A binder for this site on [ribosomal protein bS18]-alanine N-acetyltransferase faces a mixed chemical problem. Aliphatic and aromatic side chains lie among acidic and basic ones, on a surface built from helices, strands and loops. Covering the nonpolar groups can be favorable, but any polar group buried along with them needs a partner to replace the water it loses.

Target sequence: MLQIAPLDWQPEIVVVEQQAHALAWSERLLQSCFGSGYKNWGAWVDQHLAAFLIVQEVLDEWTVMNIATAVRFQRQGVATQLIQHLQKQASQQQAIIWLEVRASNEAAIQLYLKCGFVERGKRARYYRNADDTREDAIVMSWQA

Starting design, a 72-residue helical minibinder: DLYDKVFTDKQRRFLAQLLDAERHFREFGFTEVADRIARLIERFVEEPDTVDIAVFYAERRDIVRDTFESLR

Structure prediction before any mutation:
């Protein structure tokens, strides 16, 4: 049974991050997001951390800084449920949600479009690839 | 004082968040992020009559995201 709740720092966050991203954030960078100005959520399946969401809050503008799903829980709707949970929270506080996604990540773009996010622009050559080339970011937002 | 008379409640809350964020990143050892936030704070308080908080929201967001992407 999937349960979503506020996420405090725990070492398994590093494991989930490394499974989800080829260019994973360091433990230090992840830890720096567990303090003032952040609202972070986890998704658990039977007490295992299946996914997490790191959100920077600046008054009524919330930014998805990172979202990661552990490999054994990928493609099971966990990320969608985390995003929908965030949208419910943002509606209650009249906040707008911003995010950026690699232009090549069609699955994530389609997920966000189905959740009602709208493309707002592009940031040229924003993301670094493992081979040191760069790709565009698609900037998206959502508001209730 | 000009800052007390010019700043709206929303602007004062935003300034408080910027000050907290600068302290947080500095204490955590992300000096470059903290320095960029400090420069944003200076601009925010030095131009109170022309402050468009939406512009500063976007810049605050970009400082953190851009720096984190550069550190990956």
């Amino acid at each position: 049974m999937l349960q979503i709740a506020p996420l405090d720092w725990q070492p398994e966050i590093v494991v989930v991050e490394q499974q989800a991203h080829a260019l994973a954030w360091s433990e230090r960078l992840l830890q720096s997001c567990f303090g003032s100005g952040y609202k972070n959520w986890g998704a658990w399946v039977d007490q295992h951390l299946a996914a997490f969401l790191i959100v920077q809050e600046v008054l009524d503008e919330w930014t998805v800084m990172n979202i990661a799903t552990a490999v054994r829980f990928q493609r099971q709707g966990v990320a969608t449920q985390l995003i929908q949970h965030l949208q419910k929270q943002a509606s209650q506080q009249q906040a707008i949600i911003w995010l950026e996604v690699r232009a090549s990540n069609e699955a994530a773009i389609q997920l966000y479009l189905k959740c009602g996010f709208v493309e707002r622009g592009k940031r040229a050559r924003y993301y670094r690839n493992a081979d040191d080339t760069r790709e565009d970011a698609i900037v998206m937002s959502w508001q209730a | 004082d000009l800052y007390d008379k010019v700043f709206t409640d929303k602007q004062r809350r935003f300034l408080a968040q910027l000050l907290d964020a600068e302290r947080h990143f500095r204490e955590f050892g992300f000096t470059e992020v903290a320095d960029r936030i400090a420069r944003l704070i200076e601009r925010f308080v030095e131009e109170p009559d022309t402050v468009d908080i939406a512009v500063f929201y976007a810049e605050r967001r970009d400082i953190v995201r851009d720096t984190f992407e550069s550190l990956r």

All structures and outcomes here come from prediction, and none from experiment. Replacements are always in the binder. Each variant is built on, and compared with, the reference, meaning the most favored design up to that point.

## Variant 1: F14H

F14, in the binder's first helix, rests against target V58. With histidine in its place, the design is expected to be a weaker binder. The complex can no longer be modelled with confidence, so no new contacts can be assigned. A smaller, more polar ring is probably a poor partner for valine. The starting design remains the reference.

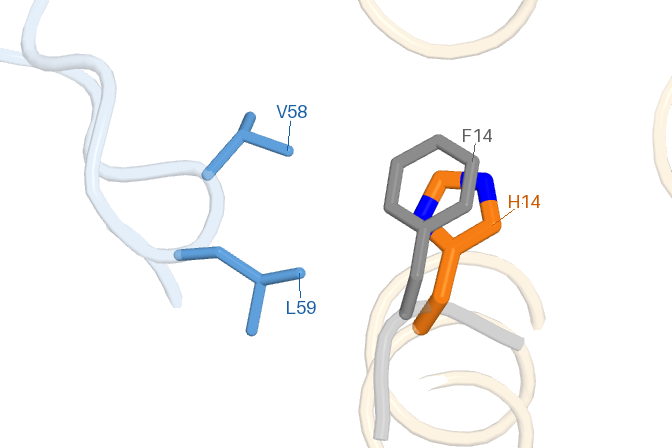
Binder replacement F14H beside target V58 and L59, with the old side chain gray, the new one orange and target residues blue. Each close-up shows one of several predicted models, with close polar atoms joined by dashes; some don't hold up in repeat predictions, and the text doesn't count them.

## Variant 2: K10Y

K10, also in the first helix, lies along target L59 and forms a salt bridge with target D60. Predicted affinity is essentially unchanged by tyrosine, which is not kept. Y10 still meets L59 and hydrogen-bonds to D60, although binder Q17, V64 and R65 each lose an interaction. A positive charge seems dispensable here.

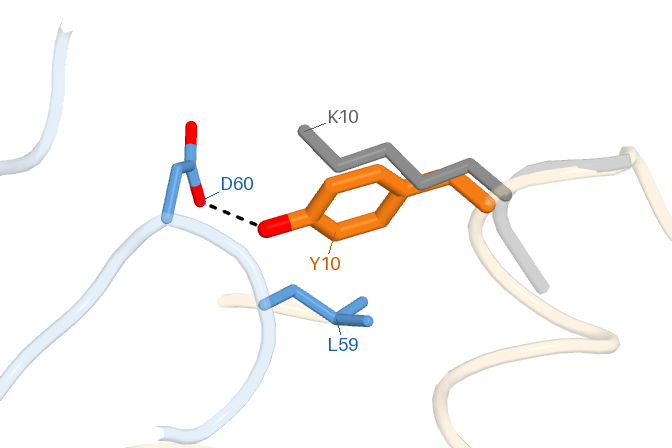
K10Y with target L59 and D60.

## Variant 3: F28Y+Y57W

Binder F28, in the first helix, covers target R28, Q31 and S32, while Y57, in the third, touches target V58, L59 and E61. The calculation is indifferent to the pair, and the reference stands. Y28 gives up target R28, and W57 trades L59 for target W98. Binder L71 gains target L29, but the K10 salt bridge is among the losses elsewhere. The larger rings may simply redistribute contact, though their separate effects are unknown.

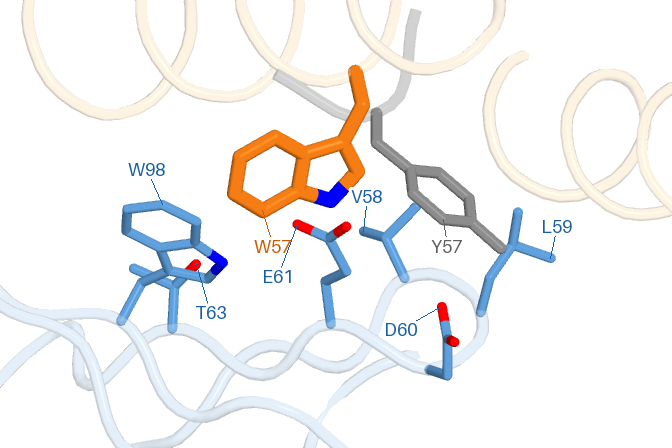
Y57W among target V58, L59, D60, E61, T63 and W98.

## Variant 4: R61I

Binder R61, in the third helix, forms a salt bridge with target E61 and leans on target T63 and W98. Isoleucine leaves predicted affinity about where it was and is not adopted. I61 retains only the contact with T63. The salt bridge thus appears nonessential, at least when a sizeable nonpolar side chain takes over.

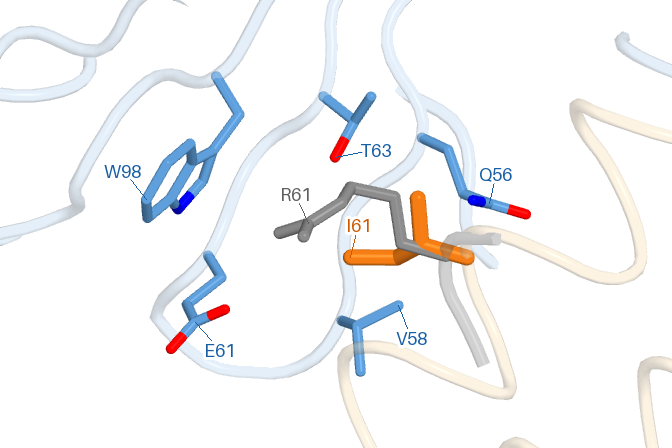
R61I with target Q56, V58, E61, T63 and W98.

## Variant 5: R60F

Binder R60, in the third helix, hydrogen-bonds to target Q56 and lies against target V58. The phenylalanine variant is favored by the calculation and becomes the reference. F60 keeps the V58 contact without the hydrogen bond. Elsewhere, binder L71 reaches target L29, and binder R65 loses its hydrogen bond to the backbone of target M65. An aromatic ring probably covers valine at a lower desolvation cost than a charged side chain does.

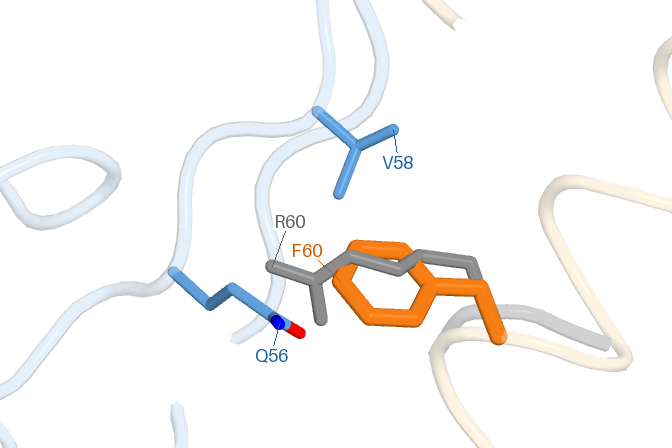
R60F next to target Q56 and V58.

## Variant 6: K10M+D62N

In the new reference, binder K10 touches only target L59. Binder D62, in the third helix, pairs with target R123 but sits near the like charge of target E100. The double replacement makes no appreciable difference to predicted affinity and is set aside. M10 only grazes L59, and N62 only grazes R123. Neutralizing position 62 removes an attraction and a repulsion together, which may cancel, but neither replacement is tested alone.

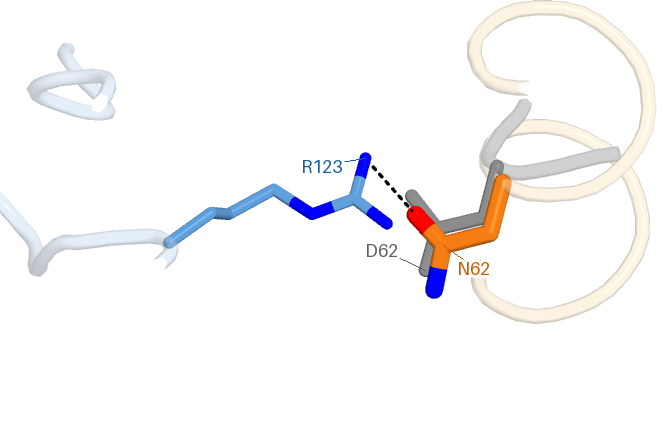
D62N and target R123.

## Variant 7: F14E

Binder F14 still rests on target V58 when glutamate is introduced. Predicted affinity is lower, and the reference is retained. As with histidine, the model finds no reliable arrangement of the two chains. Burying a carboxylate against valine would be costly, and the acidic target residues in that stretch could add repulsion.

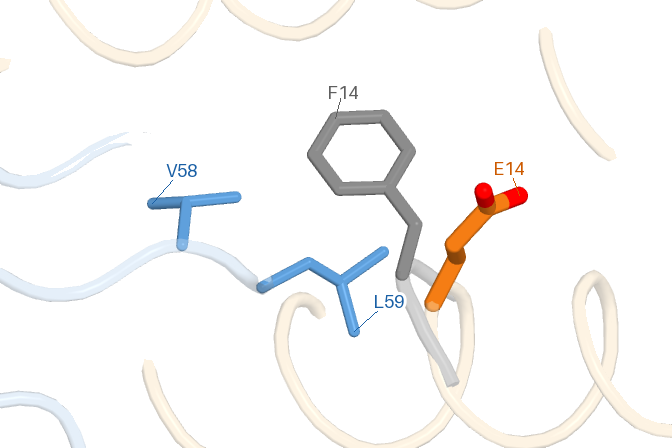
F14E beside target V58 and L59.

## Variant 8: F14A

Alanine removes the ring through which binder F14 meets target V58. This variant is disfavored by the calculation and dropped. A14 loses V58 and merely brushes target L59, while binder R65 loses a hydrogen bond to the backbone of target V64. Since alanine adds no polar group, the three replacements at this position together suggest a need for nonpolar bulk.

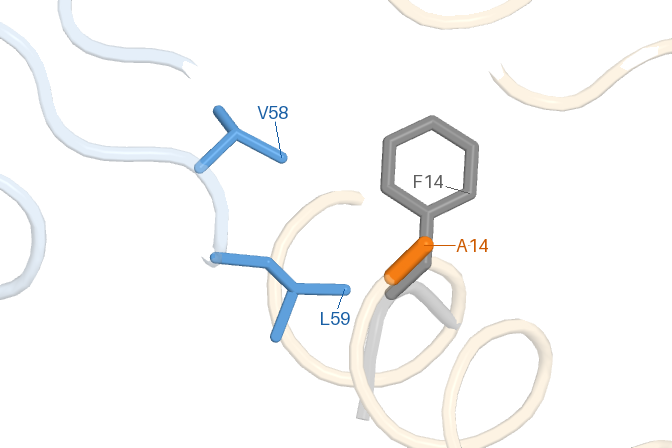
F14A with target V58 and L59.

## Variant 9: R61S

Binder R61 currently pairs with target E61 and touches target T63. The serine variant is expected to be a weaker binder and is not carried forward. S61 hardly reaches target Q56 and T63, binder R13 slips off target L59, and the backbone of binder R65 loses its hydrogen bond to target Y126. Isoleucine also lacked the salt bridge yet was tolerated, albeit in the earlier reference, so lost bulk is the likelier cause.

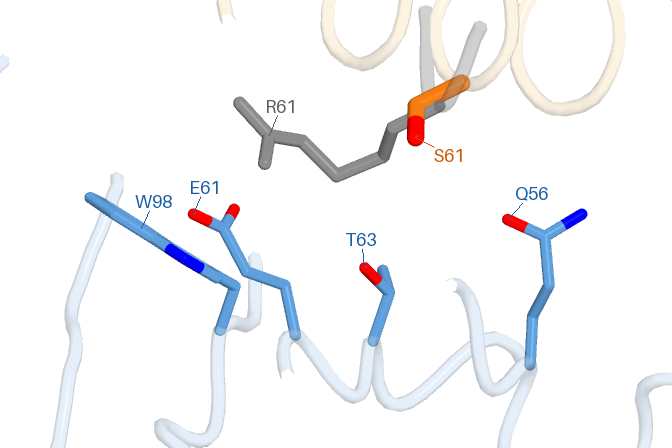
R61S near target Q56, E61, T63 and W98.

## Variant 10: E42R

E42, in the binder's second helix, has no persistent contact with the target. Reversing its charge is neutral in the calculation, and glutamate stays. R42 finds no lasting partner either, presumably because this position lies away from the interface.

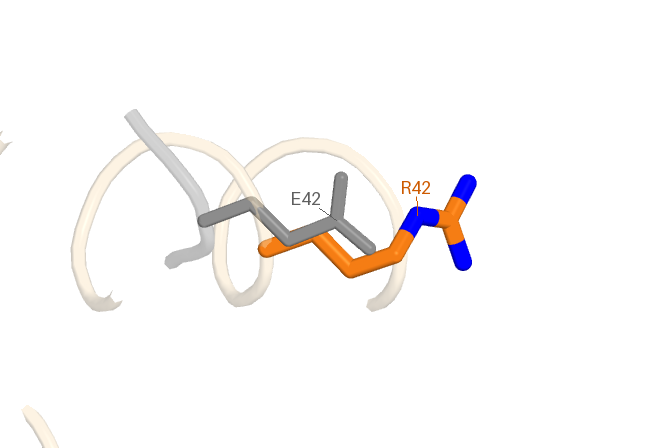
E42R, with no target residue near enough to be drawn.

## Variant 11: F68I+L71Y

Late in the binder's third helix, F68 sits among target W25, L29, C33 and M65, and L71 touches target L29. Together the replacements give a lower predicted affinity, so both are discarded. I68 keeps W25 and L29 but no longer reaches C33 or M65, and Y71 has no stable partner. This nonpolar patch is probably less completely covered, although the loss cannot be assigned to either replacement alone.

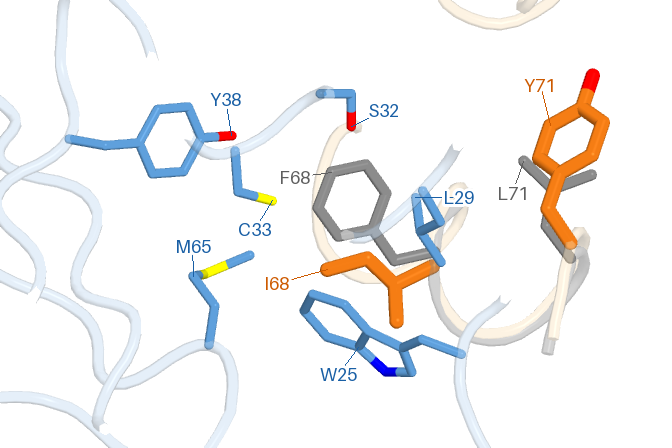
F68I+L71Y with target W25, L29, S32, C33, Y38 and M65.

## Variant 12: R72Y

R72, the binder's last residue, lies against target L23 and W25 and hydrogen-bonds to the L23 backbone, while its own backbone bonds to target R128. The calculation disfavors tyrosine, and arginine is retained. Y72 preserves the W25 contact and the backbone bond to R128 but loses L23 entirely. Arginine likely suits this spot because its flexible chain offers nonpolar surface and ends in hydrogen-bond donors that can reach a backbone carbonyl.

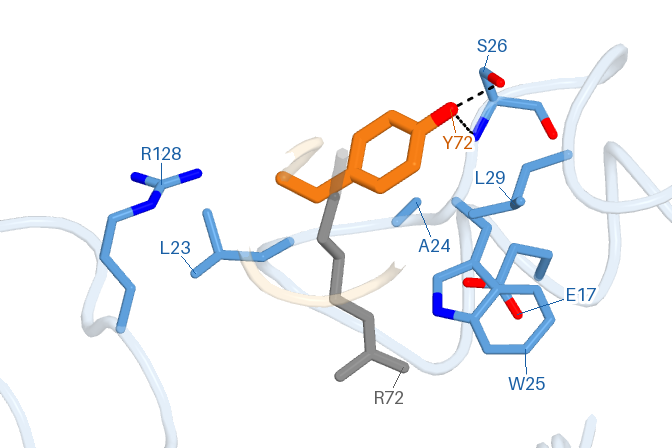
R72Y amid target L23, A24, W25 and R128.

## Variant 13: Y57M

Binder Y57 lies across target V58, L59 and E61. With methionine, the design is expected to be a stronger binder, and it becomes the reference, carrying R60F as well. M57 touches the same residues, and binder V64 loses contact with target M65, so the contacts alone do not explain the gain. A flexible nonpolar chain may fit this surface more closely than a rigid ring.

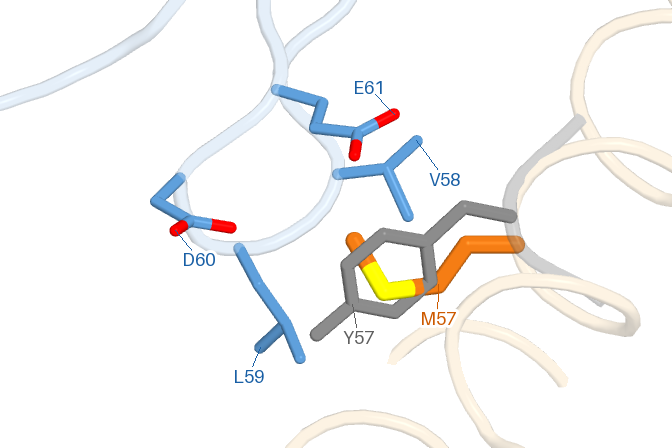
Y57M against target V58, L59, D60 and E61.

## Variant 14: K10W

Tryptophan replaces binder K10, whose partner remains target L59. Predicted affinity is lower, and lysine stays. W10 touches both L59 and target D60, and binder D62 is no longer close to target E100, so the contacts give no evident reason for the decline. Tyrosine, and methionine alongside D62N, were tolerated in earlier references, which points tentatively to the size or shape of the indole more than to the missing charge.

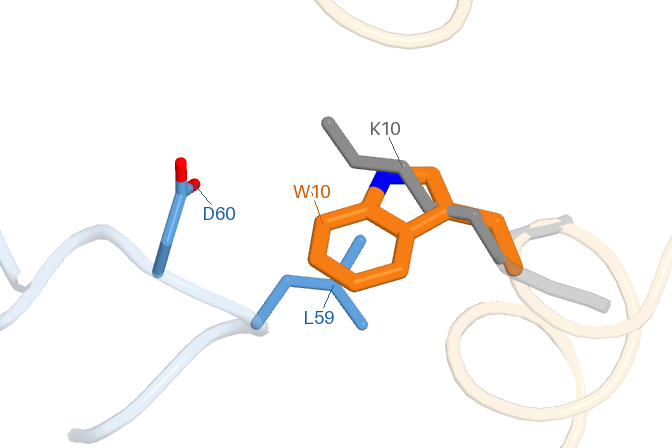
K10W with target L59 and D60.

## Variant 15: M57Q

Binder M57 spans target V58, L59 and E61. Glutamine, similar in length but polar, is disfavored by the calculation, and methionine is kept. Q57 hydrogen-bonds to the V58 backbone and still touches L59, which binder I53 now also reaches, but it no longer rests on V58 or E61. The new bond apparently fails to repay the loss of nonpolar cover.

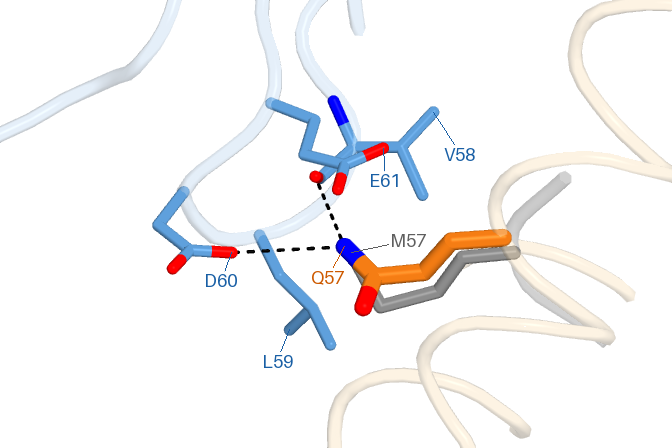
M57Q beside target V58, L59, D60 and E61.

## Variant 16: H24N+A54K

H24, in the binder's first helix, lies against target S32 and hydrogen-bonds to its backbone. A54, in the third helix, makes no sustained contact. Predicted affinity is higher for the pair, which gives a new reference. N24 keeps the hydrogen bond with a smaller side chain, and K54 comes into marginal contact with target E61. A neater fit at S32 or attraction between lysine and glutamate could contribute, but the two are not separated.

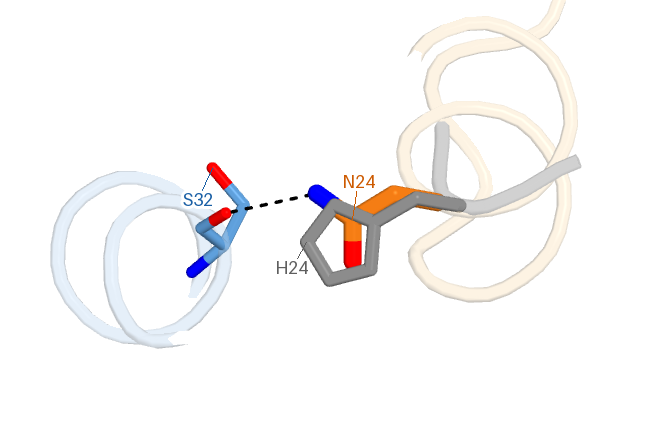
H24N at target S32.

## Final design and site preferences

The most favored design overall combines H24N+A54K+M57 with F60, the latter two arising from Y57M and R60F. It is expected to be a far stronger binder than the starting design, and its interface is modelled with confidence.

Final sequence: DLYDKVFTDKQRRFLAQLLDAERNFREFGFTEVADRIARLIERFVEEPDTVDIKVFMAEFRDIVRDTFESLR

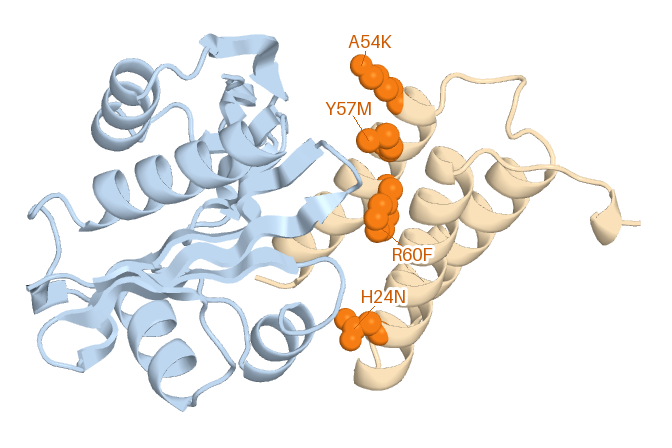
The whole final complex, with the target pale blue, the binder pale orange and side chains that differ from the start as orange spheres.

The predictions favor nonpolar cover around target V58 and L59, supplied by phenylalanine at binder positions 14 and 60 and methionine at 57. At the patch formed by target W25, L29, C33 and M65, they favor keeping binder F68 and L71, with R72 alongside to bond to the target L23 backbone. Binder position 61 appears to need bulk more than charge. Binder N24, which hydrogen-bonds to target S32, and K54, near target E61, are supported only as a pair. The modelled salt bridges from binder R65 to target E100 and binder D66 to target R123 persist, but are not tested directly.

The calculation argues against histidine, glutamate or alanine at binder position 14, glutamine at 57, serine at 61, tyrosine at 72, tryptophan at the otherwise tolerant position 10, and F68I+L71Y in combination. Around target V58 in particular, it favors well-fitted nonpolar side chains even at the cost of a hydrogen bond.